A binder for this site on the polymerase nucleotidyl transferase domain-containing protein from Chitinophagaceae faces a mixed surface, where hydrophobic side chains lie among acidic groups, arginines and exposed backbone. It has to cover the greasy parts without stripping water from polar groups that then find no partner.

Target sequence: MEIKDFNSLQTYFRKERIFDQYGLDQIGVFGSLARGERFHDIDLMIDSPVSVEVLLRLQQKMETDLQTPVDIMLKDLAEPIILFRAMKDVKYATRD

Starting 64-residue minibinder: PPASWEKLAPRTLPLDSGGTVDVDVYFDRDTRRIVVTLRSEEVLSGELQRGIKEMMIRQYEKLL

Predicted structure:
């Protein structure tokens, strides 16, 4: 499945059962993809309380499936300026 | 740490085991690169350590 925009990425998350498989309630998407621009990577903001191993496995799965770099930011641990920039354009993918 | 390394806010990350890893992030003024060191009471595999460091480096390099 080719990712073109936020909606296709949310469809991928639902098709692959990402929320259930990785214990996530929502996934923040920010950066060029969230703004509807040409993108070269996928920026995710995670606010669910999961281990770093879970995050690394998710990153590896997505990079394999989508053939695109995936950058994961933990919302609660992000530097304030990085968080501020992400929050300006974040869109939240949900299970339903 | 060397005097040329500016320390950024440290982070503590949860592990599958229920334990933690402490992550120290520095900006090296001489090389202008992000440096990440890890501290844990648990023995972490080399692969896990590399993954954590790469994830943190990529995040902080967005500040540069």
């Amino acid at each position: 499945m080719e990712i073109k925009d936020f909606n296709s990425l949310q469809t991928y998350f639902r098709k692959e059962r990402i929320f259930d498989q990785y214990g996530l309630d929502q996934i923040g998407v920010f950066g060029s993809l969230a703004r509807g621009e040409r993108f070269h990577d996928i920026d995710l903001m995670i606010d669910s309380p999961v281990s770093v191993e879970v995050l690394l496995r998710l990153q590896q799965k997505m990079e394999t499936d989508l053939q695109t770099p995936v950058d994961i930011m933990l919302k609660d641990l992000a530097e304030p300026i990085i968080l501020f920039r992400a929050m300006k354009d974040v869109k939240y993918a949900t299970r339903d | 740490p060397p005097a040329s390394w500016e320390k950024l806010a440290p982070r503590t990350l949860p592990l599958d085991s229920g334990g933690t890893v402490d992550v120290d992030v520095y900006f090296d003024r001489d090389t202008r690169r992000i440096v990440v060191t890890l501290r844990s009471e648990e023995v972490l595999s080399g692969e896990l350590q590399r993954g954590i460091k790469e994830m943190m480096i990529r995040q902080y390099e967005k500040l540069l």

All structures and outcomes here are computed by a model, so they predict binding rather than measure it. Mutations are always in the binder.

## Design 1: D16G/R58Q

The binder's loop residue Asp16 hydrogen-bonds to target Ser51 and pairs with Arg57, while its helix residue Arg58 forms salt bridges with target Glu63 and Asp71. What does D16G/R58Q do?

The modelled interface deteriorates. Gly16 keeps only a backbone hydrogen bond to target Glu53, and Gln58 touches target Gln59 and Asp71. Lost charge pairing is a likely cause, though neither mutation is tested alone.

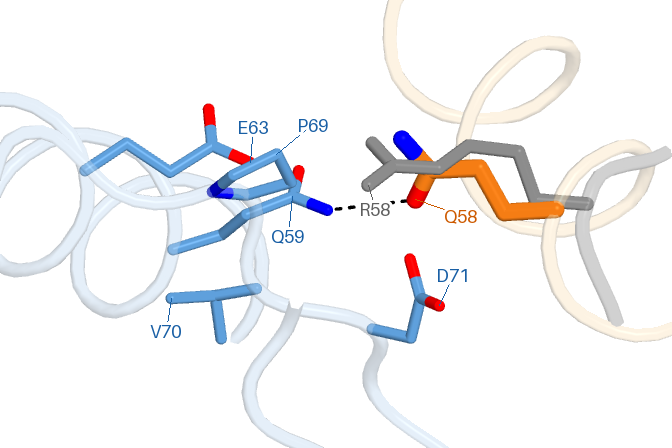
R58Q near target Gln59, Glu63 and Asp71, with the old side chain gray, the new one orange and target residues blue. Each close-up shows one of several predicted models, with close polar atoms joined by dashes; only those that persist from model to model count as bonds in the text.

## Design 2: L13F/I52M

Leu13 on the binder's first strand and Ile52 on its helix both rest against target Val52. How does L13F/I52M fare?

Predicted binding is about the same. Phe13 turns to target Leu74 and Leu77 while Met52 stays on Val52, so one hydrophobic contact seems to replace another.

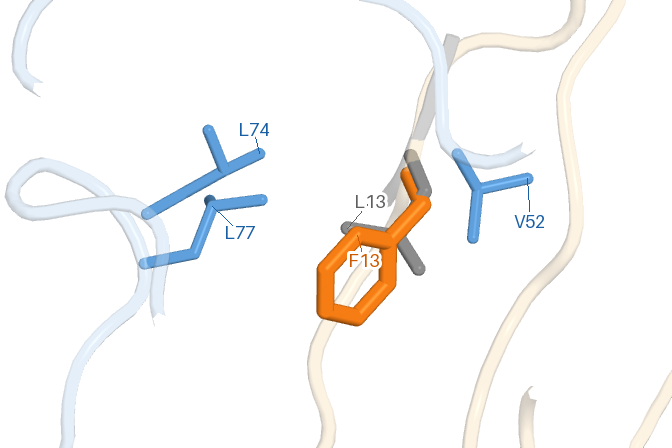
L13F beside target Val52, Leu74 and Leu77.

## Design 3: R11K/K62Y

The binder's strand residue Arg11 contacts target Leu77 and pairs with Glu79; its helix residue Lys62 pairs with target Asp43 and Asp71. What follows from R11K/K62Y?

The modelled interface holds level. Lys11 reproduces the arginine's contacts, and Tyr62 lies against target Ile82 and Arg85, packing that may offset the lost salt bridges.

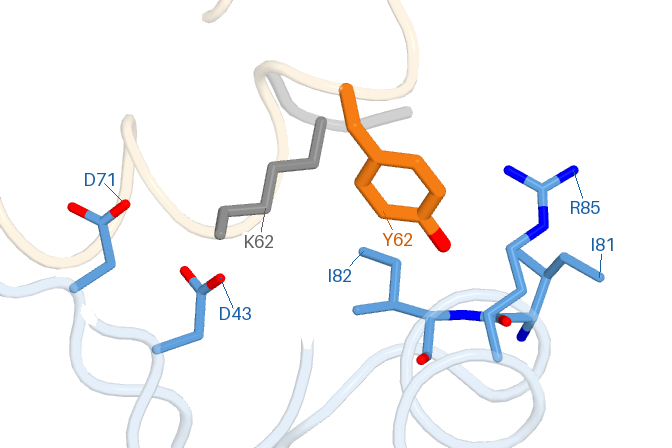
K62Y among target Asp43, Asp71, Ile82 and Arg85.

## Design 4: P14S/L63V

The binder's strand residue Pro14 touches target Ser51 and shares a backbone hydrogen bond with Val52. At the helix end, binder Leu63 meets target Glu79, Ile81 and Ile82. What about P14S/L63V?

It is expected to bind about as well. Ser14 preserves the backbone bond and Val63 still reaches target Ile82, which may be enough.

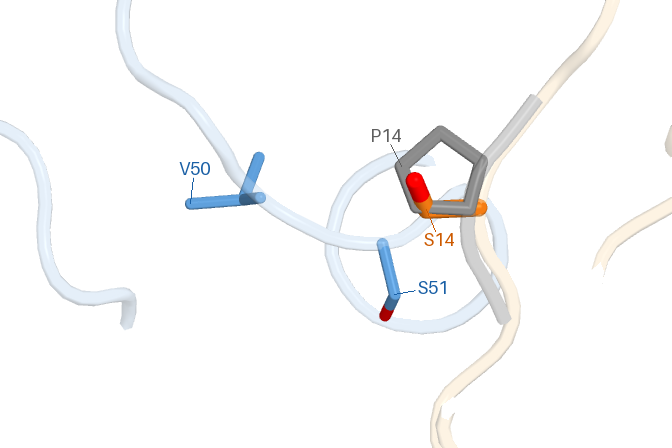
P14S next to target Val50 and Ser51.

## Design 5: L48I/Q59N

On the binder helix, Leu48 leans on target Glu53, and Gln59 on target Met73. Where does L48I/Q59N lead?

Predicted binding hardly moves. Ile48 only grazes the target, and binder Met55 leaves target Leu56. Asn59 keeps its Met73 contact and bonds to the backbone of target Ile72, so gains and losses may cancel.

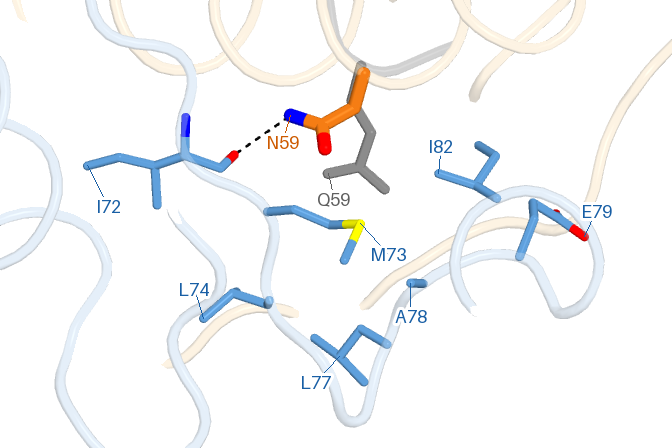
Q59N with target Ile72, Met73 and Glu79.

## Design 6: I52F

Binder Ile52 sits against target Val52. What does the larger, aromatic side chain of I52F bring?

The design is a comparable predicted binder. Phe52 covers target Leu74 as well as Val52, and other binder residues gain contacts, suggesting that packing here is not the limiting factor.

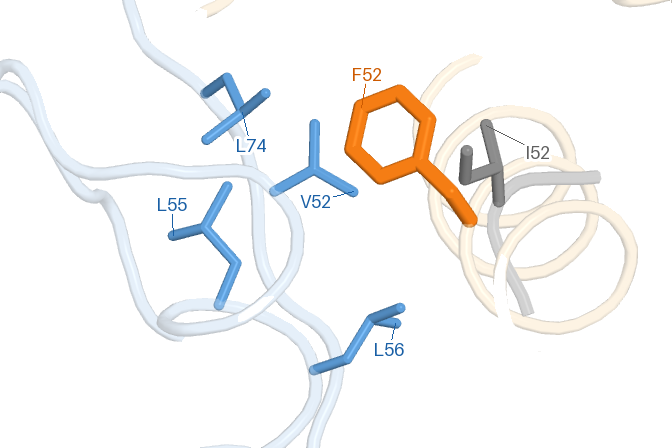
I52F facing target Val52, Leu55, Leu56 and Leu74.

## Design 7: L63V

Binder Leu63 spans target Glu79, Ile81 and Ile82. What does L63V do alone?

The modelled interface is about as good as before. The shorter valine retains only target Ile82, so leucine's full reach appears dispensable.

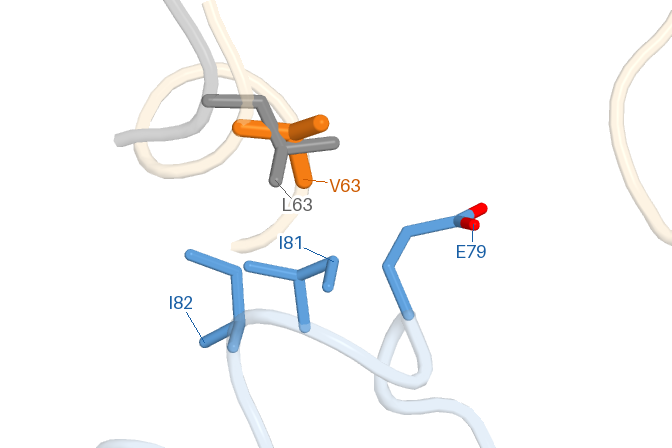
L63V beside target Glu79, Ile81 and Ile82.

## Design 8: G51I

Gly51, in the binder helix, only brushes target Leu56. What happens when G51I gives it a side chain?

Expected binding stays level. Ile51 contacts target Leu55, Leu56 and Gln59, but binder Met55 loses target Leu56, and binder Arg58 loses target Glu63 and the Val70 backbone. The added bulk may displace as much as it contributes.

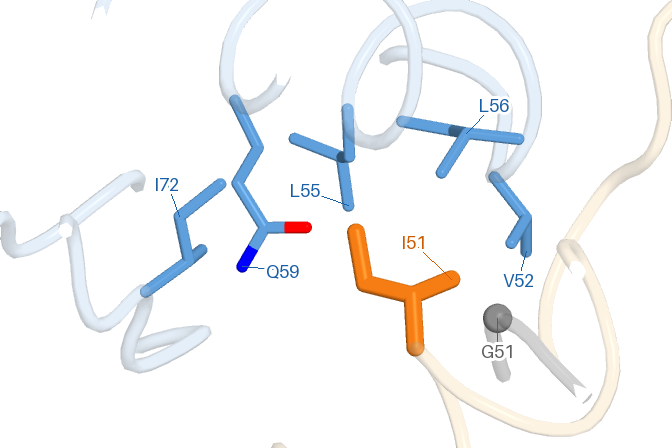
G51I near target Leu55, Leu56 and Gln59.

## Design 9: L13P/D16N

Binder Leu13 touches target Val52, and binder Asp16 engages target Ser51, Glu53 and Arg57. How does L13P/D16N compare?

It is a far poorer predicted binder. Pro13 lies against target Asp76 and Leu77, while Asn16 scarcely reaches target Pro49 to Ser51. Proline restricts the backbone and lacks an amide hydrogen, so it may distort the strand and following loop, though its effect is not isolated.

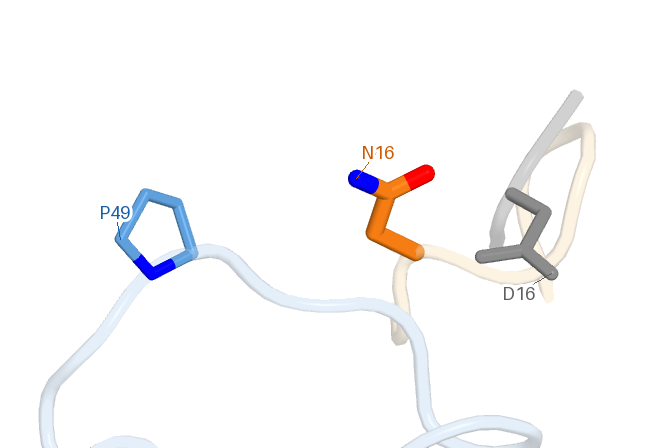
D16N near target Pro49, with the old binder laid onto the new pose.

## Design 10: T12V

Thr12, on the binder strand, makes glancing contact with target Leu77. Does T12V matter?

Predicted binding is essentially unchanged. Val12 has no lasting target contact, so exchanging a hydroxyl for a methyl probably goes unnoticed. The start remains the best design so far.

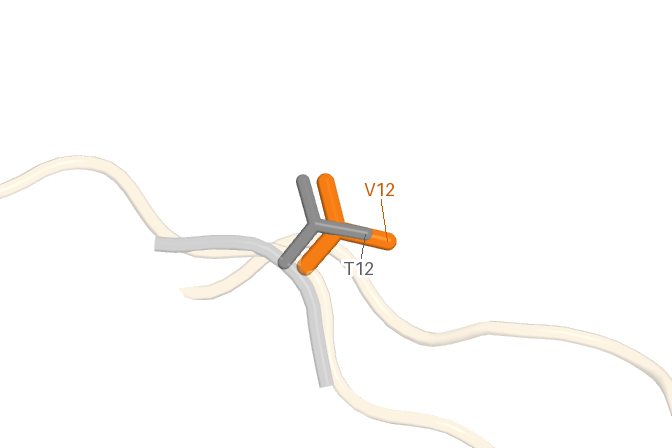
T12V, with no target residue close enough to be drawn.

## Design 11: R11V/E54Q

Binder Arg11 lies along target Leu77, bonds to its backbone and pairs with Glu79; the binder's helix residue Glu54 has no steady target partner. What does R11V/E54Q yield?

The modelled interface improves, making this the best design so far. Val11 keeps just the packing with target Leu77, and Gln54 stays clear of the target. The contacts do not explain the gain. Valine's preference for strands could help, as could removing a negative charge from a binder facing an acidic site.

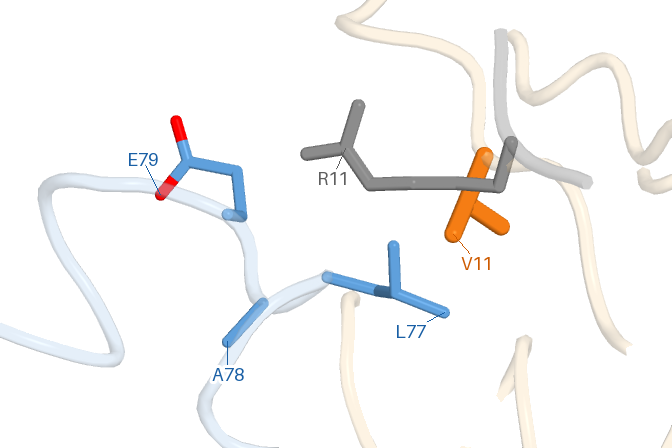
R11V alongside target Leu77, Ala78 and Glu79.

## Design 12: L13F/L48K

With R11V/E54Q carried forward, binder Leu13 still meets target Val52, and binder Leu48 target Glu53. What comes of L13F/L48K?

The result is expected to bind similarly. Phe13 adds target Leu74 and Leu77, and Lys48 pairs with target Glu53, while binder Met55 loses target Leu56. Surface salt bridges often barely repay the cost of shedding water, as may be the case here.

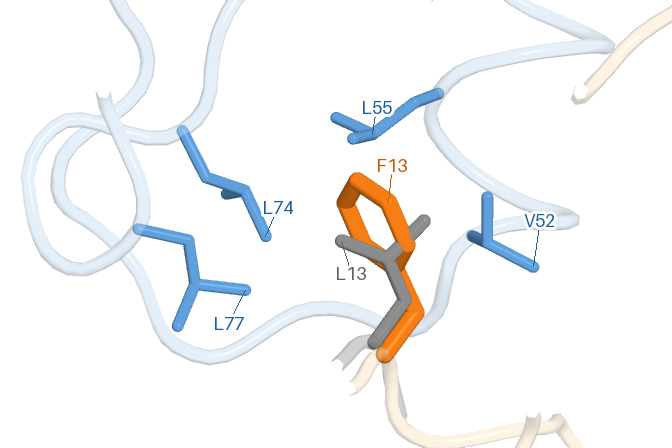
L13F among target Val52, Leu55, Leu74 and Leu77.

## Design 13: D16S/L63H

Binder Asp16 pairs with target Arg57 but sits near the like-charged Glu53, and binder Leu63 covers target Glu79, Ile81 and Ile82. How does D16S/L63H turn out?

This design is a poorer predicted binder. Ser16 hydrogen-bonds to target Ser51 and Glu53 without the salt bridge, and His63 touches only target Ile82. Since valine tolerates that same reduced contact, histidine's polarity or the change in the loop is a likelier cause.

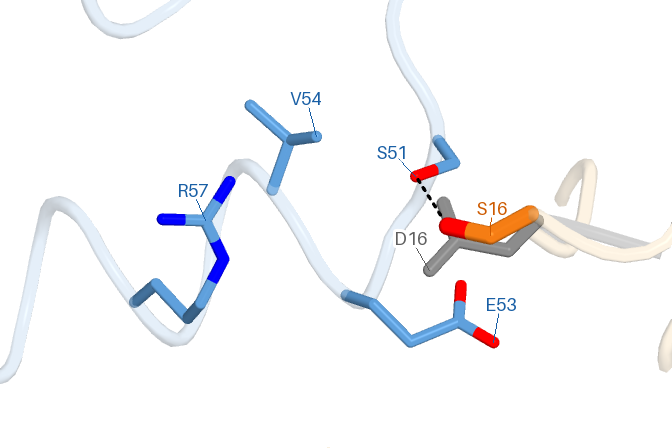
D16S by target Ser51, Glu53 and Arg57.

## Design 14: Q59E

Binder Gln59 rests on target Met73. What is the effect of Q59E, which keeps the shape and adds a negative charge?

The design is expected to be a stronger binder and becomes the best design so far. Glu59 stays on Met73 and gains a hydrogen bond to the backbone of target Glu79. A carboxylate is a good acceptor for a backbone amide, which plausibly outweighs repulsion from nearby acids.

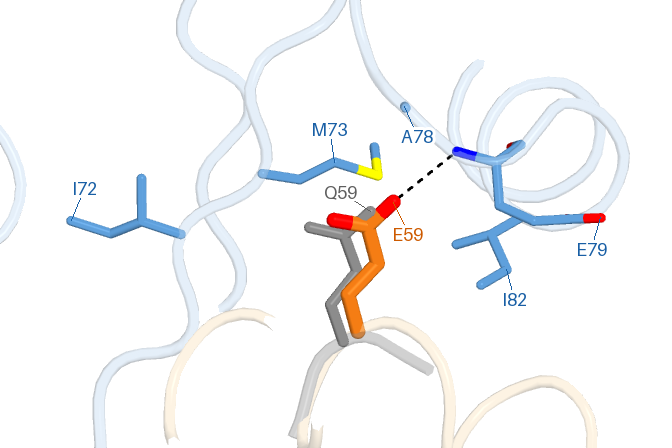
Q59E near target Met73, Ala78 and Glu79.

## Design 15: D16E/R58Q

In the binder now carrying Q59E, Asp16 engages target Ser51, Glu53 and Arg57, while Arg58 holds target Glu63, Asp71 and the Val70 backbone. What does D16E/R58Q change?

The modelled interface deteriorates. Glu16 keeps its salt bridge but loses target Ser51, Gln58 merely touches target Asp71, and binder Glu59 loses its backbone bond. Both designs containing R58Q fall back, which points to the arginine without proving it.

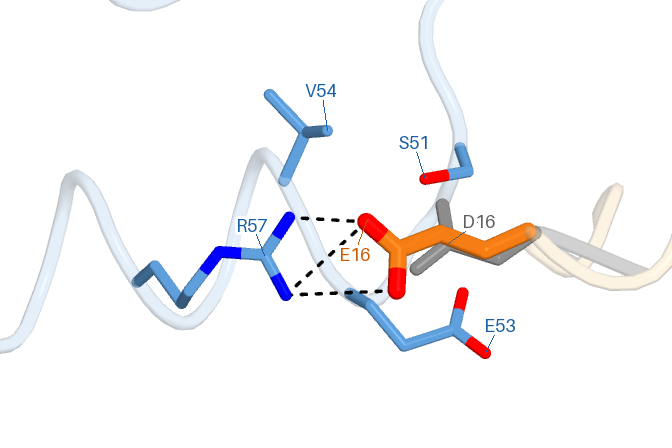
D16E with target Ser51, Glu53 and Arg57.

## Design 16: D16K/M56F

Binder Asp16 lies near both Arg57 and Glu53 of the target, while the binder's helix residue Met56 makes no steady target contact. How does D16K/M56F fare?

It is a better predicted binder and is carried forward as the best design so far. Lys16 keeps the packing and backbone bond with target Glu53, losing both the Arg57 salt bridge and the like-charge contact. Phe56 stays off the target, but binder Met55 trades target Leu56 for Ile72, and binder Pro14 and Ile52 release target Val52. Relieved repulsion or repacking within the binder could be responsible.

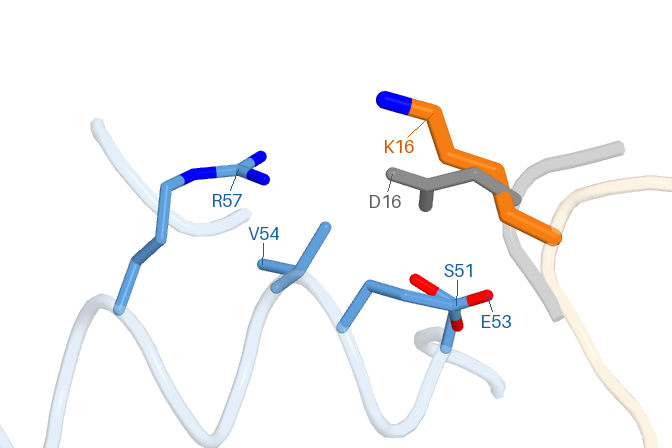
D16K beside target Ser51, Glu53 and Arg57.

## Design 17: E59M

Binder Glu59 contacts target Met73 and the Glu79 backbone. What happens with the hydrophobic replacement E59M?

The modelled interface deteriorates sharply. Met59 still touches target Met73 but loses the backbone bond, and contacts regained elsewhere do not compensate. This supports the idea that the carboxylate anchors the helix.

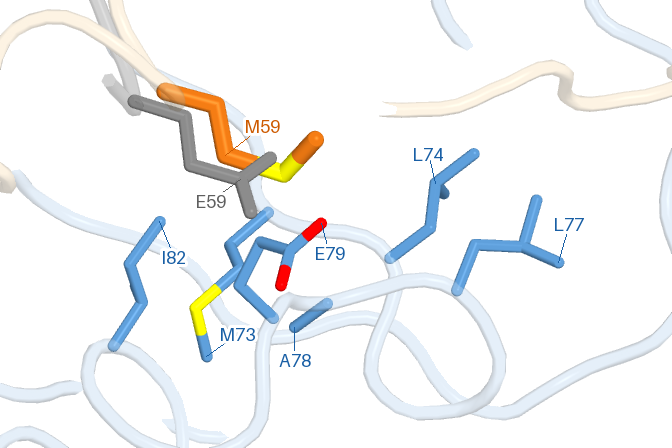
E59M among target Met73, Ala78, Glu79 and Ile82.

## Design 18: E59R/K62R

Binder Glu59 bonds to the target's Glu79 backbone, while binder Lys62 pairs with target Asp43 and touches Phe30 and Ile82. What does E59R/K62R do beside these acids?

The design is expected to be a weaker binder. Arg59 pairs with target Asp71 and Glu79, and Arg62 with target Asp41 and Asp43, but the pose shifts. The new salt bridges apparently fail to repay the lost Glu79 backbone bond and lost packing by binder Val11 and Met55.

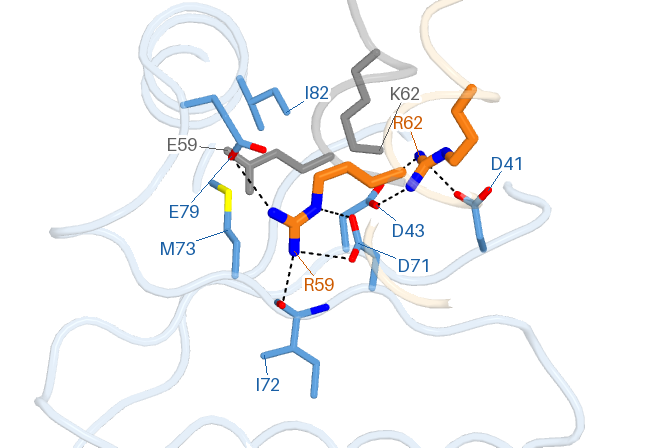
E59R/K62R facing target Asp41, Asp43, Asp71 and Glu79.

## What the target asks of a binder

The overall best is design 16, which carries R11V/D16K/E54Q/M56F/Q59E. It is a far better predicted binder than the start, with a confidently modelled interface.

Final sequence: PPASWEKLAPVTLPLKSGGTVDVDVYFDRDTRRIVVTLRSEEVLSGELQRGIKQMFIREYEKLL

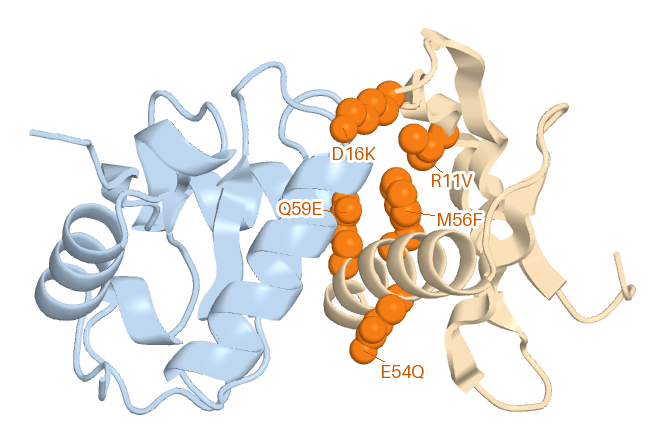
The final complex, with the target pale blue, the binder pale orange and side chains that differ from the start as orange spheres.

The predictions most clearly favor glutamate at binder position 59, lying on target Met73 and bonding to the Glu79 backbone. Around it, they favor keeping binder Arg58 against target Asp71. Binder Lys62 pairs with target Asp43, although tyrosine appears tolerated, and leucine or valine at position 63 suits target Ile82.

Hydrophobic packing carries much of the rest: binder Val11 meets target Leu77, and binder Leu13 and Met55 meet target Val52. Binder Leu48 and Tyr60 lie against target Glu53 and Glu79, respectively. In the binder, Val11 with Gln54 and Lys16 with Phe56 are favored as pairs, their separate contributions unknown.

The predictions disfavor methionine at position 59 and, less certainly because they come with other mutations, proline at 13, glutamine at 58, arginine at 59 and histidine at 63. Designs with glycine, asparagine, serine or glutamate at 16 also fall back, with the same caveat. Extra bulk around target Val52 and additional salt bridges bring no predicted gain in the designs that introduce them.